# Fitting a minibinder to the flagellar chaperone FliS

The surface this binder covers is mostly helical, with some adjoining loop, and mixes nonpolar side chains with polar and charged ones. It belongs to the flagellar secretion chaperone FliS from Clostridia.

Target sequence: MGPHVNAYKKNQINTTSNENLVLMLYDGARKFINRGVKSIREGDIEEANNSLLRAQNIISELMAGINFEAGEIARQLYTLYEYMYFKLVQANIKKDPHDCEEVLAMVEELRTVWVQASKSRYAPVENKTEKNLKIS

Starting minibinder, 82 residues: MSERQRRLRAFLRVLLRLLAGPIIRANGLSPDPEDFEEALEEVFDEMLEHKDDWAEAVGLSEDEVEEALEDAYEEVKRERRR

A model of the two together, with the target as the first chain:
Amino acid sequence: MGPHVNAYKKNQINTTSNENLVLMLYDGARKFINRGVKSIREGDIEEANNSLLRAQNIISELMAGINFEAGEIARQLYTLYEYMYFKLVQANIKKDPHDCEEVLAMVEELRTVWVQASKSRYAPVENKTEKNLKIS
Amino acid sequence: MSERQRRLRAFLRVLLRLLAGPIIRANGLSPDPEDFEEALEEVFDEMLEHKDDWAEAVGLSEDEVEEALEDAYEEVKRERRR
Repeated sequence: MGPHVNAYKKNQINTTSNENLVLMLYDGARKFINRGVKSIREGDIEEANNSLLRAQNIISELMAGINFEAGEIARQLYTLYEYMYFKLVQANIKKDPHDCEEVLAMVEELRTVWVQASKSRYAPVENKTEKNLKIS
Repeated sequence: MSERQRRLRAFLRVLLRLLAGPIIRANGLSPDPEDFEEALEEVFDEMLEHKDDWAEAVGLSEDEVEEALEDAYEEVKRERRR
């Protein structure tokens, strides 16, 4: 059962391209960080915690998806994600909307350039061993 | 500048700015213009050291990569001087 469902999901994602997966993860992170900030400002601490934990998990998935065969570029991107993850953890503990908004801005900027890169051969740091990524 | 080179420049611009930010915070420096510019130069220098890896990965010459990186670096510096 479980491996069967995971195989379907993984196969579809790899076929559609890792660019689409990364964009979906960025969109998810934006959504949950925004919800977390709103919840903090409204005093809904339980929803803030749940939303920010979801955002943290998404950043962890981005980190897990990095292809370190891309060399120093991959390590630099991993460093960015690690900082974002740590910052979200801190923001969630402190319920600090400003730390959340810092990470949100980083996600927005990364998403913008990832969209541009996914239409070209300039996205070398995410998994590029699949044919639909085709980065030389 | 070619489309591929222009897209690389845009990607490098964001990467430079974000890497300089987290590096500054990790080293206890604040992101004011002078401290940020110092961190930015360090990230730029490291990327330039690996321009051959970039060139191979994106299918551009080393000169084209260096040009995109230098343009991105100058653009980021300009953004900070508001």

All structures and binding effects described here are computed, not measured. Each step mutates the template, meaning the best binder design so far.

## R7F, L15F, P22V and A68T

What do R7F, L15F, P22V and A68T do to the starting design? Predicted affinity rises, and this variant becomes the template.

The starting binder cannot be placed reliably on FliS, but now its first helix settles against the target. F7 meets target Q116, A117 and P124, F15 lies against target Q76, L77, L80 and L110, and V22 touches target Y83. T68, in the third helix, makes no lasting contact. Added nonpolar surface and the removal of a helix-disrupting proline may both help, though their effects cannot be separated.

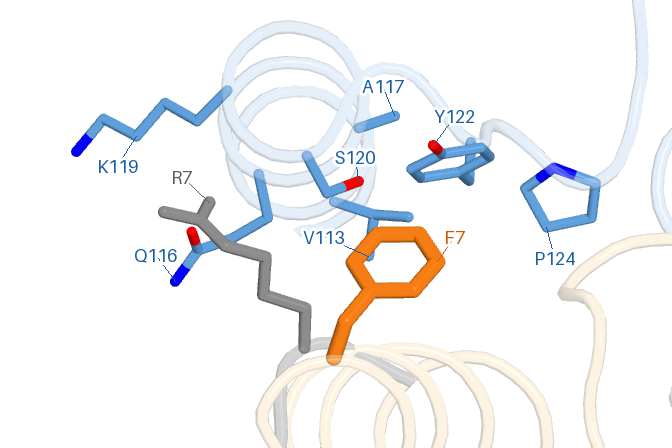
R7F near target Q116, A117 and P124, with the old side chain gray, the new one orange and target residues blue. These views use one predicted model apiece and draw its polar contacts as dashes; the discussion ignores those that don't recur across predictions.

## F11V

How does shrinking a first-helix side chain with F11V turn out? The modelled interaction gets stronger, and the mutation is kept.

Both residues rest on target V113, so the contacts alone do not explain the gain. Valine may simply fit the space more comfortably.

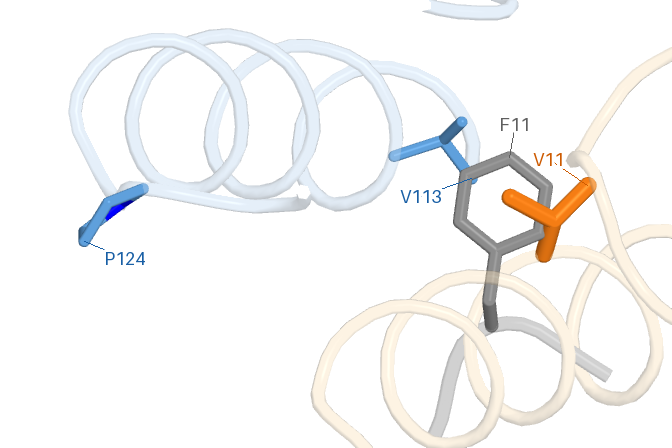
F11V beside target V113 and P124.

## L18E

What happens when L18E puts a charge in the first helix? Predicted affinity falls sharply, so the template stands.

Binder L18 sits among target L80, M106, E109 and L110, whereas the glutamate variant has no dependable bound position. Burying a negative charge among nonpolar residues, beside the negative target E109, is probably costly.

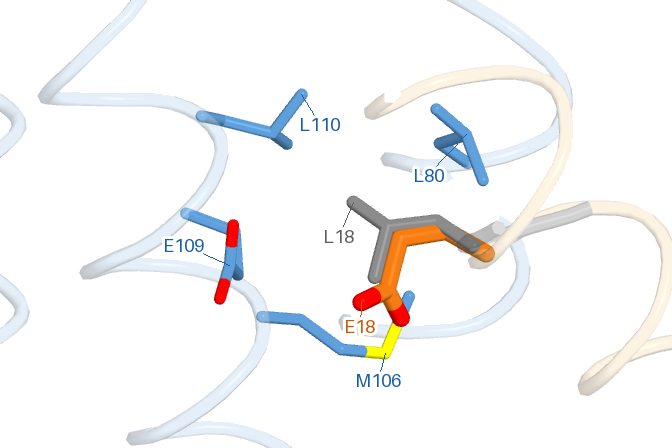
L18E among target L80, M106, E109 and L110.

## E3F, L18E, L19F and W54Y

Does L18E behave differently alongside E3F, L19F and W54Y? The predicted effect is again strongly negative, and none is kept.

In the template, binder L19 lies against target Q76, T79 and L80, binder W54 meets target E72 and I73, and binder E3 has no steady partner. The variant cannot be placed with confidence. L18E could account for that by itself, so the aromatic mutations remain hard to judge.

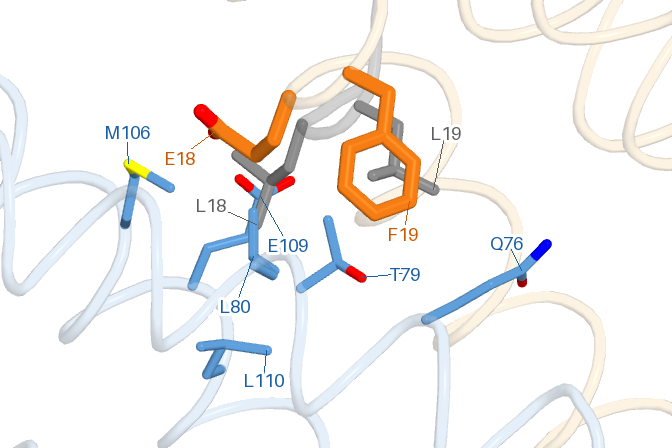
L18E and L19F with target Q76, T79, L80, M106, E109 and L110.

## L18P, G21A and M47F

What about L18P with G21A and M47F? The modelled interaction gets much weaker, leaving the template unchanged.

These mutations replace the leucine beside target M106, a glycine with no regular contact, and a second-helix methionine touching target Q76. No convincing complex emerges. Proline is a plausible cause because it interrupts a helix's backbone hydrogen bonds, but it is not tested alone.

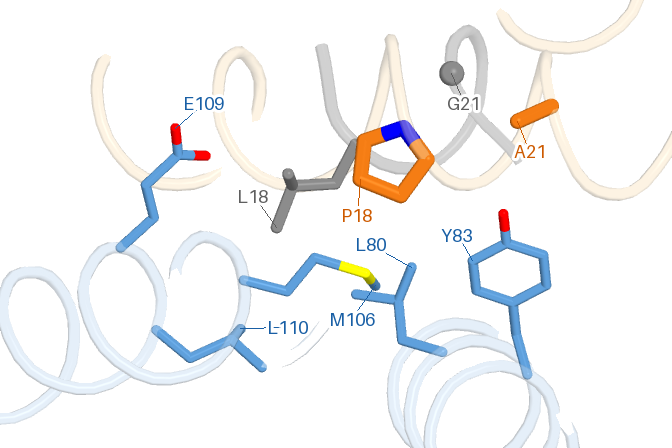
L18P and G21A near target L80, Y83, M106, E109 and L110.

## L18Q and R25F

How does the first helix take L18Q and R25F? Predicted affinity is higher, and both enter the template.

Binder Q18 keeps leucine's contact with target L80 and M106, no longer rests on L110, and hydrogen bonds to target E109 and the backbone of M106. Glutamine resembles glutamate in shape but is neutral and can donate hydrogen bonds, which may explain why it is accommodated here.

At binder position 25, arginine touches target Y83 and forms a salt bridge with E102. Phenylalanine gives up that bridge and lies against target Y83, F86 and K87. The gain belongs to the two mutations together.

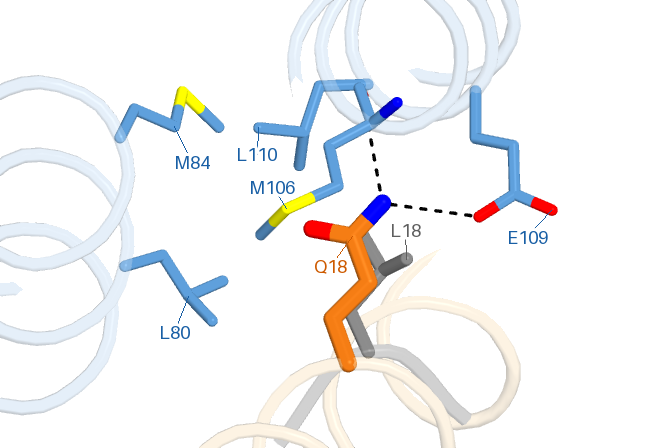
L18Q among target L80, M84, M106, E109 and L110.

## A10F, G21A and A57F

What follows from A10F, G21A and A57F? The predicted effect is positive, and all three are carried forward.

Binder A10 only grazes target V113 and Q116, while F10 rests on both and on T112. In the second helix, A57 just brushes target I73, while F57 settles against it and reaches target loop residues Y122, A123 and V125. Binder position 21 still has no steady partner.

The rings plausibly fill space that the alanines leave empty. Meanwhile, binder V14 loses contact with target L110, and binder F15 with target L80.

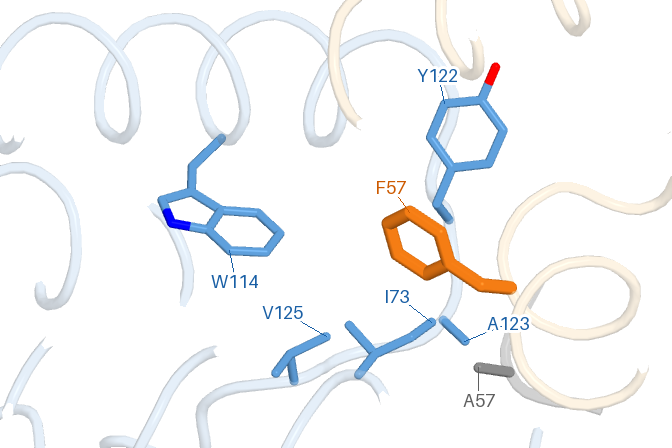
A57F with target I73, W114, Y122, A123 and V125.

## F44K, V58A and D63E

Do F44K, V58A and D63E shift the balance? Predicted affinity stays about level, and the template is retained.

Binder positions 44 and 63 make no consistent target contact before or after. V58A removes a contact with target Y122, which seems dispensable in this combination.

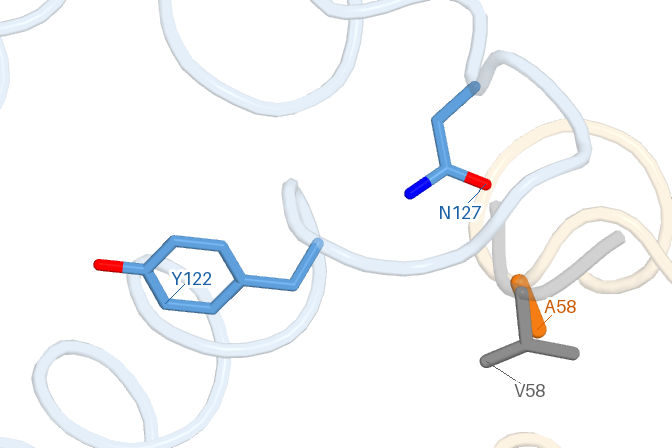
V58A near target Y122 and N127.

## E3I, F25V and F57Y

Where do E3I, F25V and F57Y lead? Predicted affinity is far lower, and the set is dropped.

Binder E3 only skims target S120, but F25 covers the patch around target F86, and F57 spans target I73 and the Y122 loop. After the mutations, the binder's placement is uncertain. Valine may be too short, or tyrosine's hydroxyl awkward to bury, but this step cannot single out a cause.

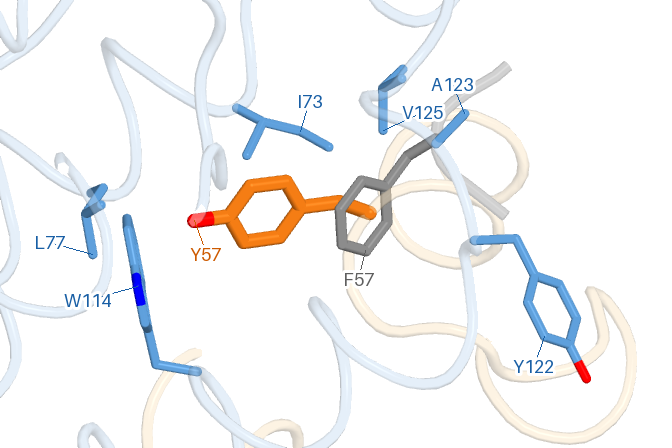
F57Y among target I73, L77, W114, Y122, A123 and V125.

## R17M

What does R17M do in the first helix? The modelled interaction gets weaker, so arginine stays.

Binder R17 forms a salt bridge with target E109, whereas uncharged methionine finds no lasting partner. Binder F10 also loses touch with target Q116. Since this is a single mutation, it suggests that the charge pair is useful.

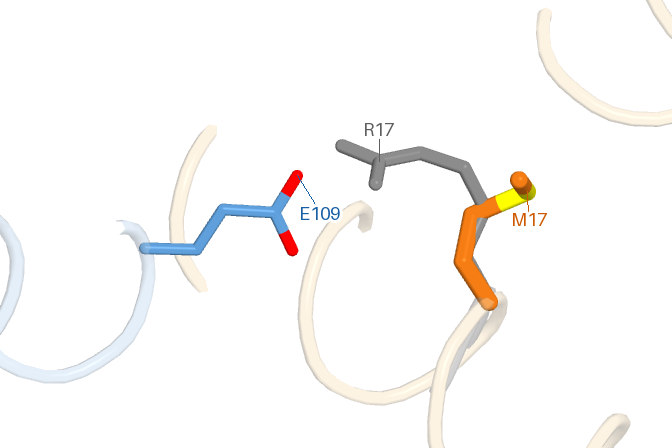
R17M beside target E109.

## Q18L, W54L, F57V and V58Y

How do Q18L, W54L, F57V and V58Y fare together? Predicted affinity falls steeply, and the template holds.

Leucine cannot make the side-chain hydrogen bonds of binder Q18, and the other mutations reshape the second-helix face that meets target I73 and the Y122 loop. No reliable bound arrangement remains. Earlier templates tolerate L18, so the second-helix changes may well contribute.

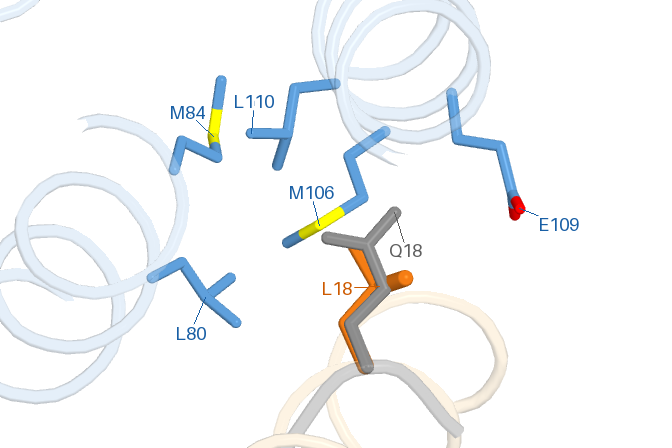
Q18L among target L80, M84, M106, E109 and L110.

## E67D

Does shortening a third-helix side chain with E67D matter? The predicted effect is roughly neutral, and the mutation is not adopted.

Neither residue engages FliS steadily, and the negative charge is preserved.

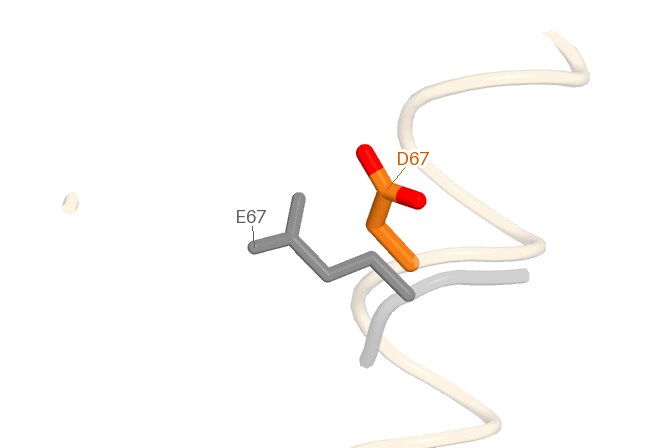
E67D, with no target residue close enough to be drawn.

## F7A and E46A

What comes of the alanine mutations F7A and E46A? The modelled interaction is about as strong as before, so the template remains.

Binder A7 keeps the contact F7 has with target Y122 but loses Q116 and A117. E46A removes a negative charge near target E72, leaving only light contact with E72 and Q76. New hydrogen bonds link binder R4 to the backbone of target S120, and the backbones of binder R4 and L8 to target Y122. Gains and losses may cancel.

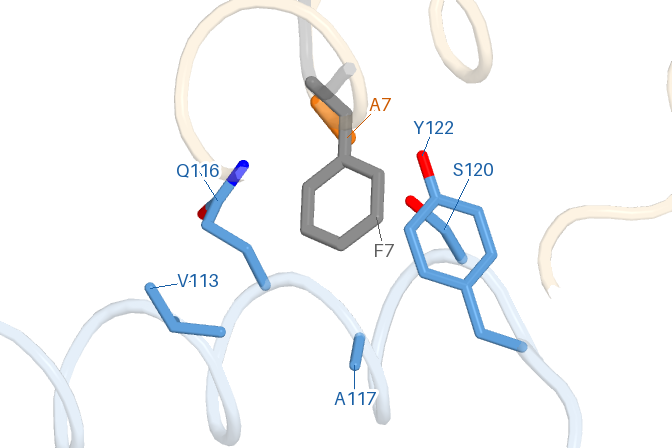
F7A near target Q116, A117, S120 and Y122.

## F10L, L19P, F25L and H50K

How does the binder respond to F10L, L19P, F25L and H50K? The predicted effect is large and negative, and all four are discarded.

The replaced residues touch the target around V113, L80, Y83 and E72, respectively, and the variant has no trustworthy placement. A proline within the first helix is a likely culprit, though the loss of aromatic surface could also matter.

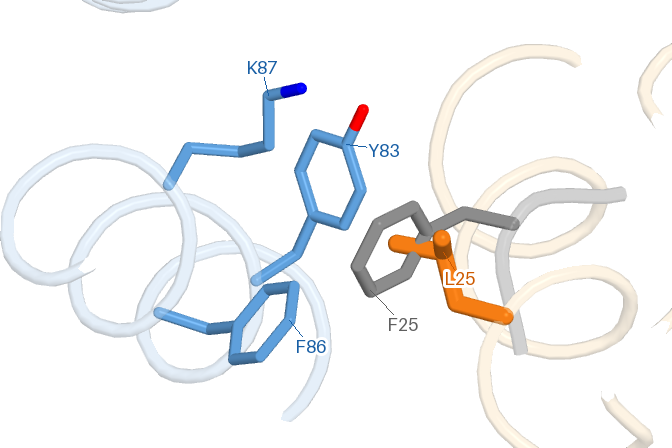
F25L beside target Y83, F86 and K87.

## F10E

What if F10E swaps a ring for an acid? Predicted affinity hardly moves, and the template keeps F10.

Phenylalanine's contacts with target T112, V113 and Q116 dwindle to a light touch on V113, while binder F15 regains target L80. That may compensate, or the ring at position 10 may contribute little.

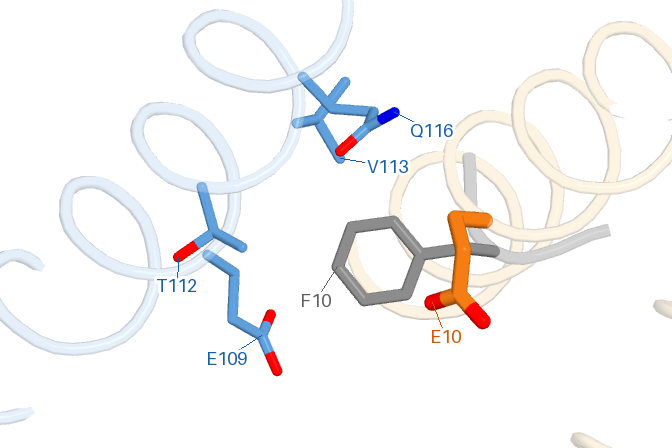
F10E near target E109, T112, V113 and Q116.

## V22L and D53K

What is the result of pairing V22L with D53K? Predicted affinity is much lower, and neither is kept.

Binder V22 rests on target Y83, while binder D53 meets target G71 and E72 and hydrogen bonds to the E72 backbone. The variant cannot be positioned reliably. Leucine may crowd the tyrosine, and lysine's side chain cannot accept a hydrogen bond as aspartate's can, so either mutation could be responsible.

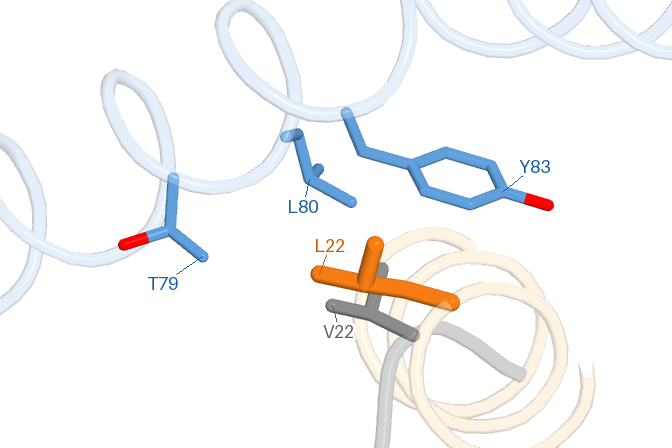
V22L near target T79, L80 and Y83.

## The resulting design

The best design overall is the template formed at the A10F, G21A and A57F step. It also carries R7F, F11V, L15F, L18Q, P22V, R25F and A68T. Its predicted affinity is far higher than the starting design's, and its interface is modelled with confidence.

Final sequence: MSERQRFLRFVLRVFLRQLAAVIIFANGLSPDPEDFEEALEEVFDEMLEHKDDWAEFVGLSEDEVEETLEDAYEEVKRERRR

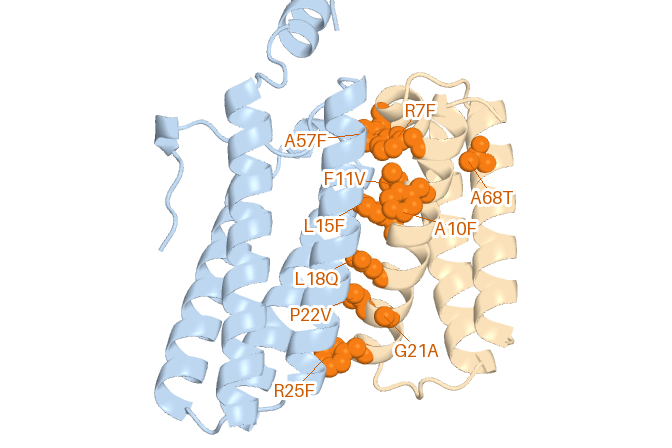
The whole final complex, with the target pale blue, the binder pale orange and side chains that differ from the start as orange spheres.

## What FliS wants from a binder

The predictions favor a largely nonpolar face built from two binder helices. On the first, valine is preferred to phenylalanine at position 11, against target V113. Binder F15 and L19 cover the area around target Q76, and V22 and F25 meet target Y83. On the second, the aromatic W54 and F57 rest on target I73, with F57 reaching the Y122 loop. Apart from V11, the evidence for these residues comes from contacts and grouped mutations.

The favored polar residues have specific partners. Positive R17 pairs with target E109, neutral Q18 hydrogen bonds to target E109 and the M106 backbone, and D53 bonds to the target E72 backbone. The rings at binder positions 7 and 10 appear more negotiable, as do positions 44, 63 and 67 away from the interface.

The predictions argue most directly against a negative charge at binder position 18 and against losing the R17 salt bridge. More tentatively, they discourage prolines within the first helix, replacing F25 or F57, and enlarging V22 while reversing the charge of D53.